Side-chain chemistry of a minibinder against a ubiquitin-like domain

How do you cover a patch of greasy side chains when charged ones stand right beside it? Burying hydrocarbon is favorable, but stripping water from a charge is costly. That is the problem posed by our target, a chordate ubiquitin-like domain-containing protein. Every structure and every change in binding here is computed from a model of the interface, and none is measured.

Here is the target: MENEMTETAKLNQPAVPNKDQVGLKLLRISGATHSFVFLPSDTISDVTKHVFDNWPEEWTEDTVEEHGVLRLIYQGRFLHGKATLGALKIPSGKTTIMHLVSRATVPEPNAQGK

And here is the starting minibinder, 63 residues long: QSDIDEFFDIMAEYKLSSRQLRILRSLKRAARRGRGRARLARYRGEFSSTMANLMESFLRRIQ

Backbone model:
Amino acid sequence: MENEMTETAKLNQPAVPNKDQVGLKLLRISGATHSFVFLPSDTISDVTKHVFDNWPEEWTEDTVEEHGVLRLIYQGRFLHGKATLGALKIPSGKTTIMHLVSRATVPEPNAQGK
Amino acid sequence: QSDIDEFFDIMAEYKLSSRQLRILRSLKRAARRGRGRARLARYRGEFSSTMANLMESFLRRIQ
């Protein structure tokens, strides 16, 4: 009896959504892409947090400091953080392309003495 | 109008040349006047295909 405990094959497998999953292929301004798999119940905030926590290795020059600066754009529209993929009618069983962009660093609200 | 400001502020965060930043500011002004798509058509070759396509989809939505 052999155990398939090797990590090499799993590291290189692309994400392919089954019919109950939503595939997102995220496109950076650089042209770099990476595919992720989600559920229709996931919110846009869930998506950006997951991507931040699982930042692709090939995006090494495009890192961000926190998930709160990430924005998704689909069909020319910024997606609201509380919307679910299902409520936005993003199809399951398919991979949908969206742009992943980042905002400038947030201002420091308590940096000034008044 | 705040979507226009937010979008173009995000575009300006990428590593762009001084020429590209000047064109971007011009696109932002044109977008506020409903002329952004026409101006982008003139200048889209100054940007990567990815960036130009993103700008066009945004401008199409707001125009």

The target's strands present L27, I29, I73, H99 and V101 or the loops next to them do, with F78, R71, R77 and R103 also in the site. From the binder's first helix, E6, F7 and I10 gather around target F78. Along its fourth helix, T50, L54 and R61 span the surface from target L27 to R77. We compare each variant with the working design, meaning the best one so far.

1. We begin in the fourth helix with L54F, and the predicted effect is neutral. Leucine rests against target I73 and H99, while the larger ring keeps H99 and trades I73 for R28, I29 and V101. Elsewhere, binder D3 gains contacts as T50 and R61 lose some. The gains and losses may cancel, and we keep leucine.

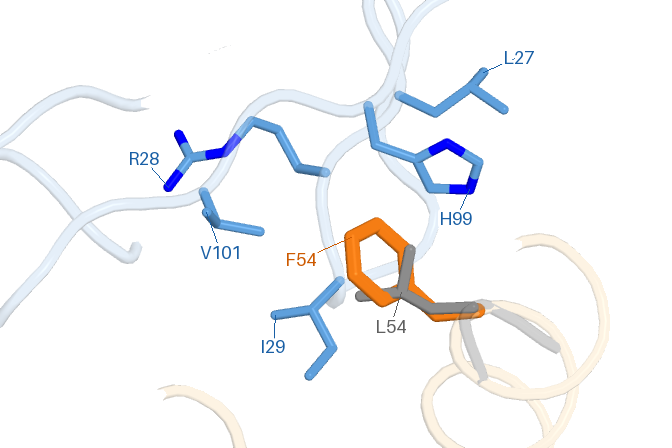
L54F near target I29, H99 and V101, with the old binder laid onto the new pose, the old side chain gray, the new one orange and target residues blue. Throughout, dashed lines are the polar contacts of just the one model drawn; the text counts only contacts that most of the models share.

2. One turn earlier, T50D gives a much poorer predicted binder. Threonine lies against target L27 and I29, but with aspartate the model finds no reliable placement for the binder. A carboxylate probably pays too much to leave water for these hydrocarbon neighbors.

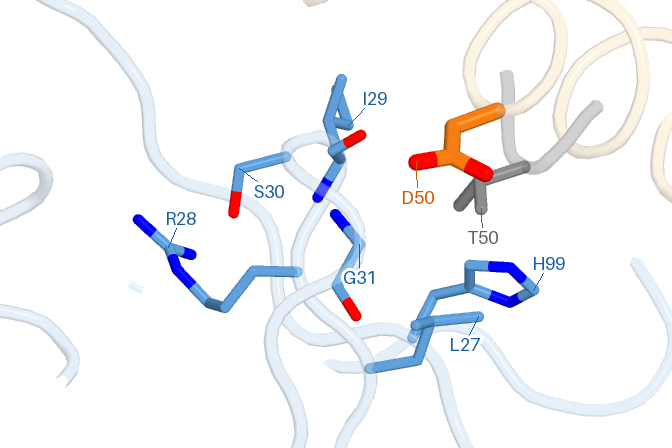
T50D with target L27, I29 and H99.

3. The L54S variant is expected to be a far weaker binder. No dependable complex emerges, plausibly because a small, polar serine cannot replace leucine's cover over target I73 and H99.

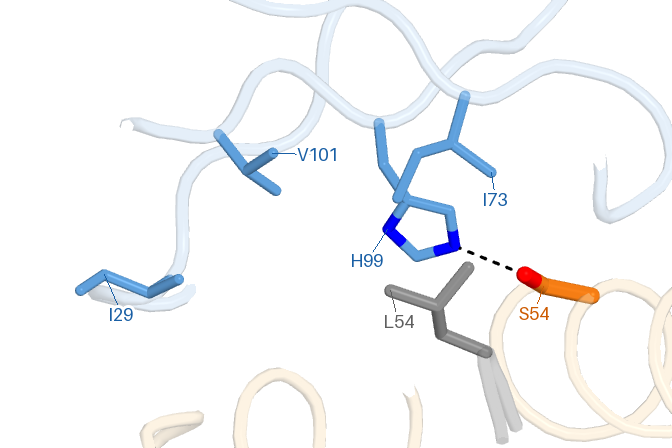
L54S with target I73, H99 and V101.

4. What about L54A? The predicted effect is strongly negative. Alanine still meets target H99 but falls short of I73, and binder R61 loses its hydrogen bond to the backbone of target G76. A new salt bridge from binder E6 to target R103 does not compensate. Being nonpolar seems insufficient without some bulk.

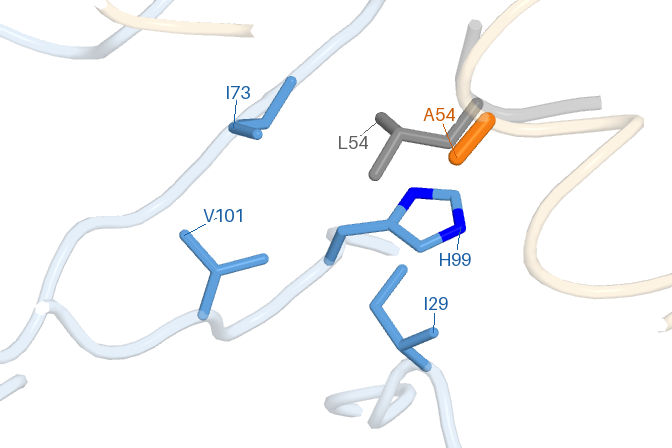
L54A with target I73, H99 and V101.

5. Further along this helix, F58T makes a much poorer predicted binder. Phenylalanine only grazes target G76, and threonine grazes I73 and G76, while binder R61 moves its hydrogen bond from the backbone of target G76 to that of Q75. These small shifts hardly explain the loss. Perhaps the ring supports the binder's own fold.

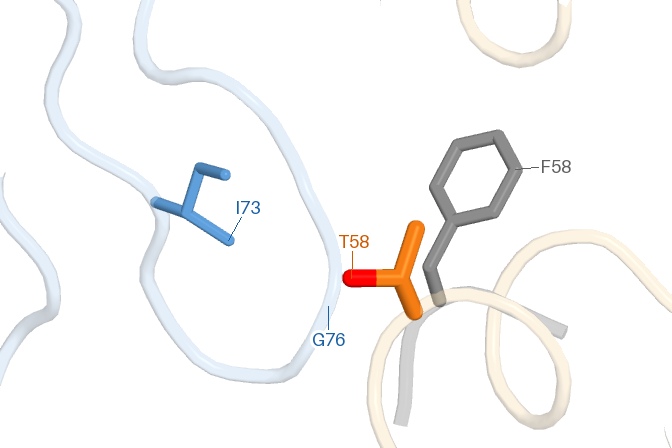
F58T beside target I73 and G76.

6. Next door, S57T has a negative predicted effect. Serine skims target Q75 and G76, whereas threonine settles against Q75, so the contacts offer no clear reason. Threonine's branching near the backbone may suit the helix less well.

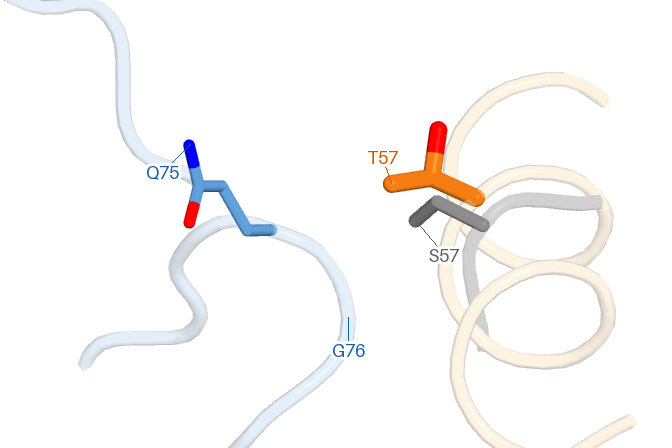
S57T beside target Q75 and G76.

7. Over in the first helix, I10K is expected to give a much weaker binder. Isoleucine nestles against target F78 and V101, and with lysine the binding arrangement becomes uncertain. Presumably a charge is unwelcome on this hydrophobic patch, especially a positive one near the target's arginines.

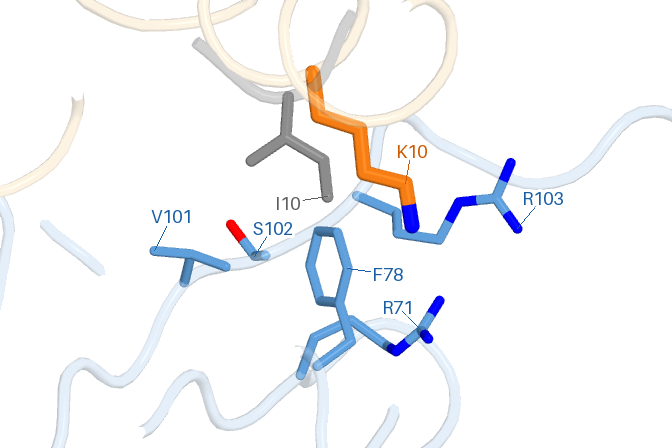
I10K laid onto the earlier design's pose, with target R71, F78, V101 and R103.

8. F58Y adds a hydroxyl to the ring, and the variant is a poorer predicted binder. Either ring just brushes target G76, though binder E6 now loses contact with target F78. Tyrosine costs less than threonine did, which suggests that this position prefers a large, wholly nonpolar side chain.

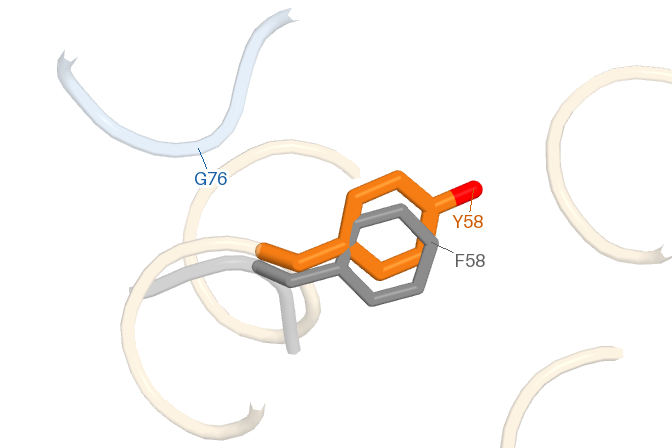
F58Y beside target G76.

9. With E6D, in the first helix, the predicted effect is negative. Glutamate forms a salt bridge with target R71 and leans on F78. Aspartate loses the bridge and only skims target F78 and R103, and binder R61's hydrogen bond also goes. The charge is unchanged, so reach is the likely issue.

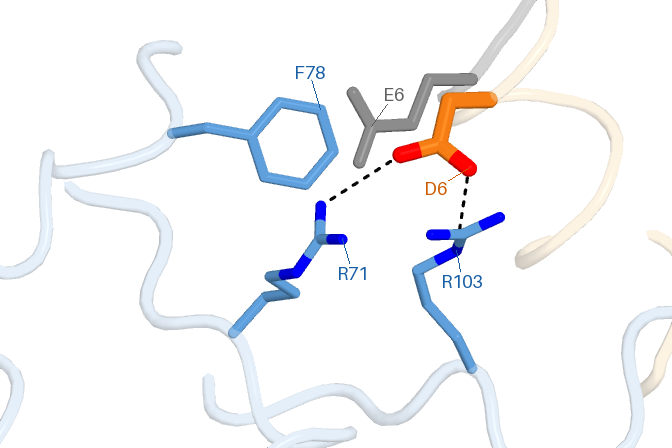
E6D with target R71, F78 and R103.

10. The L54P substitution yields a far poorer predicted binder. Proline retains target H99 but gives up I73, and binder E6 comes off target F78. New contacts from binder Y14 and T50 do not make up the difference. Proline, lacking a backbone amide hydrogen, may also distort the helix.

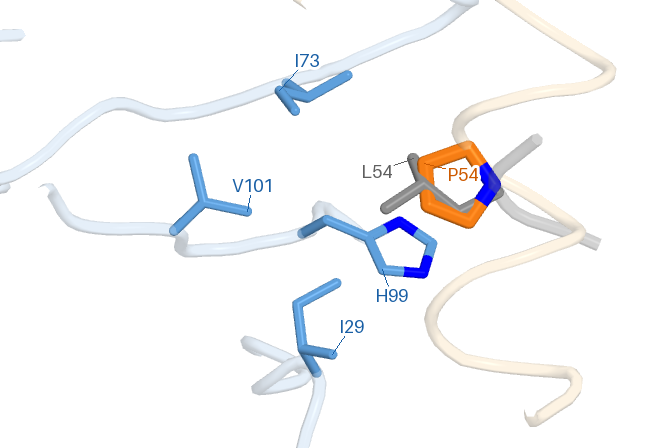
L54P with target I29, I73 and H99.

11. Near the end of the first helix, E13M leaves predicted binding about level. Methionine touches target A104 just as glutamate does, so the charge appears dispensable here. The working design retains E13.

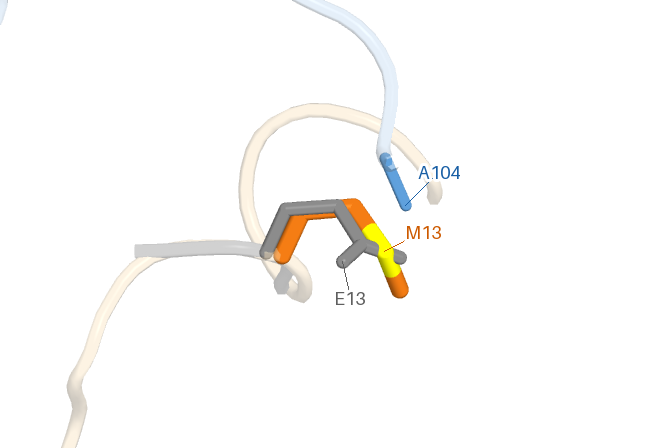
E13M beside target A104.

12. Now take L54V, which is expected to be a weaker binder. Valine keeps both target partners, I73 and H99, which may be why it costs less than alanine. As with alanine, binder E6 gains a bridge to target R103 and binder R61 loses its hydrogen bond. The shorter side chain probably fills the space less snugly than leucine.

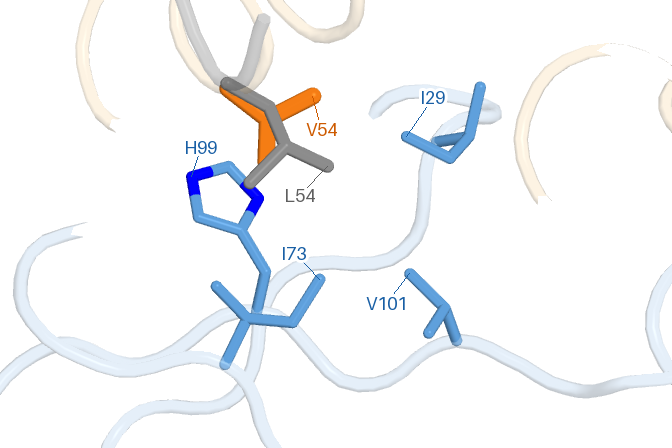
L54V with target I73, H99 and V101.

13. For L54R, the predicted effect is sharply negative. Leucine's fit against target I73 and H99 gives way to a complex the model cannot settle on. Arginine has ample length, but burying its charge is probably too expensive.

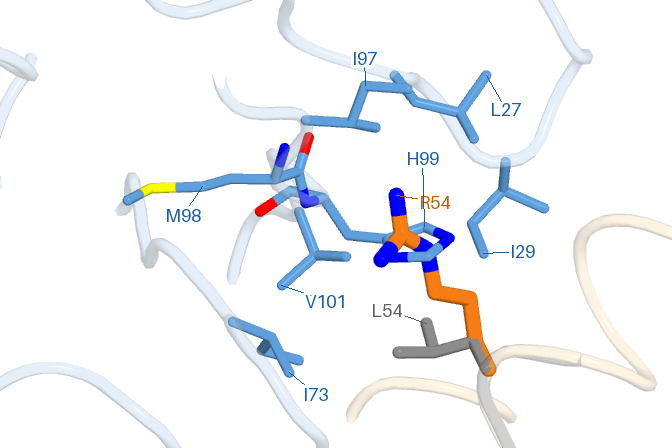
L54R laid onto the earlier design's pose, with target I29, I73, H99 and V101.

14. I10H produces a much poorer predicted binder. There is no trustworthy pose to inspect, but histidine is usually uncharged, so the trouble seen with lysine may extend to polarity or shape. Target F78 and V101 seem to prefer isoleucine's hydrocarbon.

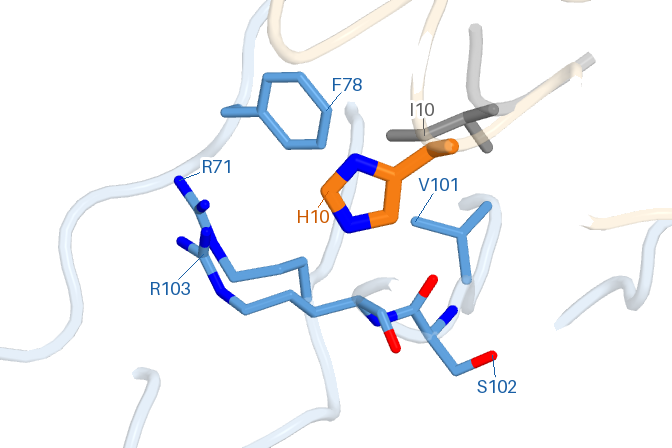
I10H with target F78, V101 and R103.

15. E13I is expected to bind about as well as the working design. Its contact moves from target A104 to R103, which also gains a salt bridge with binder E6. This position again looks tolerant, and we still hold the starting sequence.

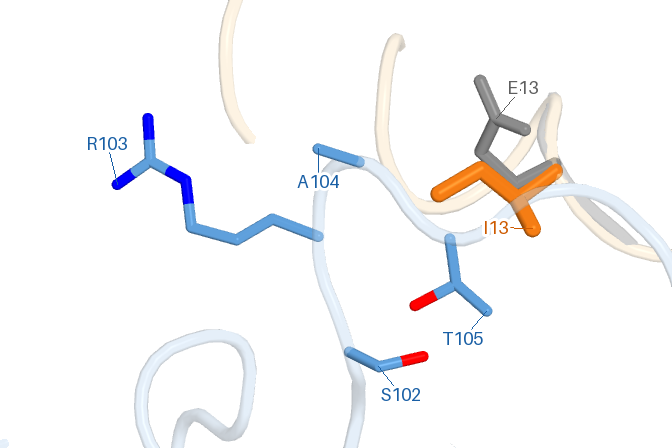
E13I near target R103 and A104, with the old binder laid onto the new pose.

16. T50V swaps a hydroxyl for a methyl group, and the variant is a better predicted binder. Valine sits against target L27 and I29 as threonine did, although binder M51 loses touch with I29. A similar shape with no polar group to bury likely suits these neighbors, which also fits the aspartate result. We carry V50 forward.

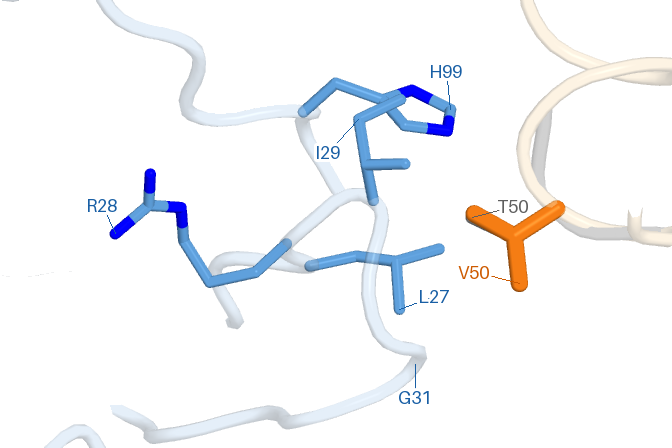
T50V with target L27, I29 and H99.

17. On that background, R61Y has a positive predicted effect. Both side chains lie along target G76 and R77, but arginine puts its positive charge near that of R77. Tyrosine keeps the packing and presumably relieves the repulsion. Y61 joins V50 in the working design.

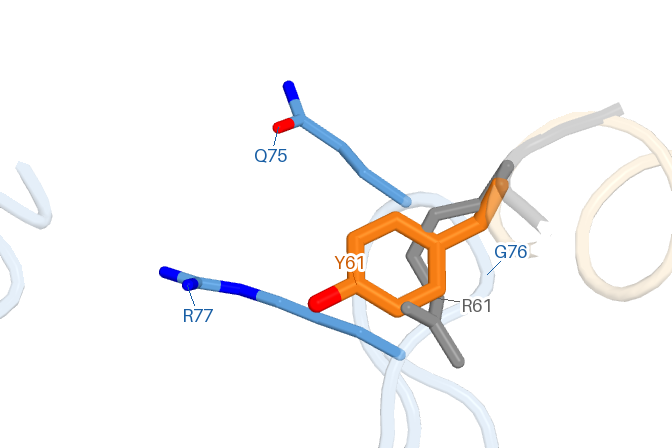
R61Y with target Q75, G76 and R77.

18. In the first helix, F7L is expected to make a far weaker binder. Phenylalanine spans target I73 and F78, while leucine reaches only F78. Binder D3 and F58 gain contacts, but binder I10, M11 and V50 lose target S102, I29 and L27, respectively. The ring may help seat both helices, and F7 stays.

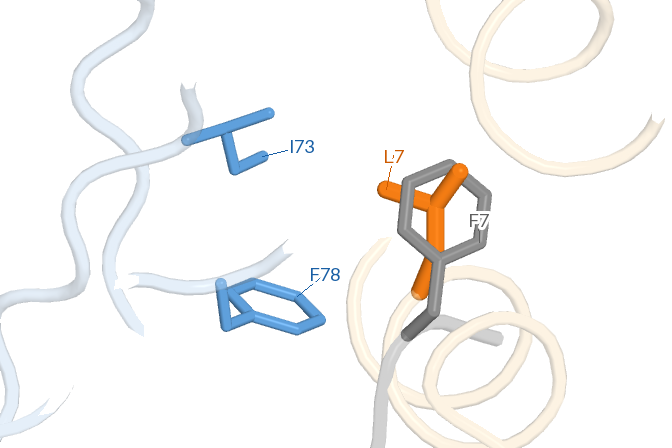
F7L with target I73 and F78.

The best design overall carries T50V and R61Y. It has a confidently modelled interface and is expected to be a much stronger binder than the start.

Its sequence is: QSDIDEFFDIMAEYKLSSRQLRILRSLKRAARRGRGRARLARYRGEFSSVMANLMESFLRYIQ

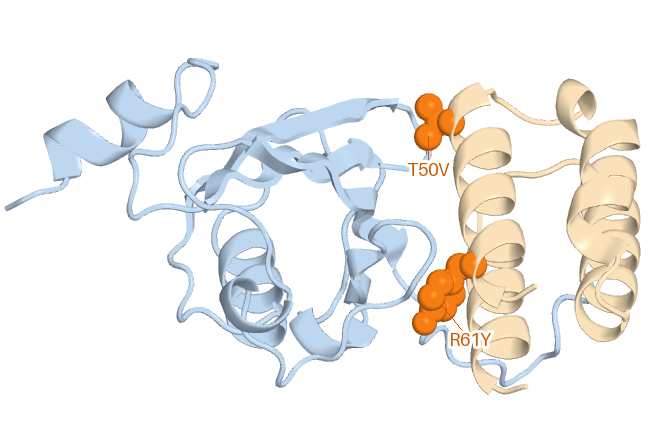
The whole final complex, with the target pale blue, the binder pale orange and the side chains changed by T50V and R61Y as orange spheres.

So what does this target want? The predictions favor a hydrophobic center: an aromatic ring at binder position 7 across target I73 and F78, isoleucine at 10 against target F78 and V101, and valine at 50 against target L27 and I29. Binder position 54, over target H99, calls for nonpolar bulk, with leucine and phenylalanine about equal.

At the rim, they favor glutamate at binder position 6, long enough to reach target R71, and uncharged tyrosine at 61 beside target R77. Binder position 13 accepts both replacements tried, whereas S57 and F58 are best retained despite their light contact. The changes to avoid, by these predictions, are charged or polar groups at binder positions 10, 50 and 54, proline at 54, and smaller side chains at 6, 7, 54 and 58.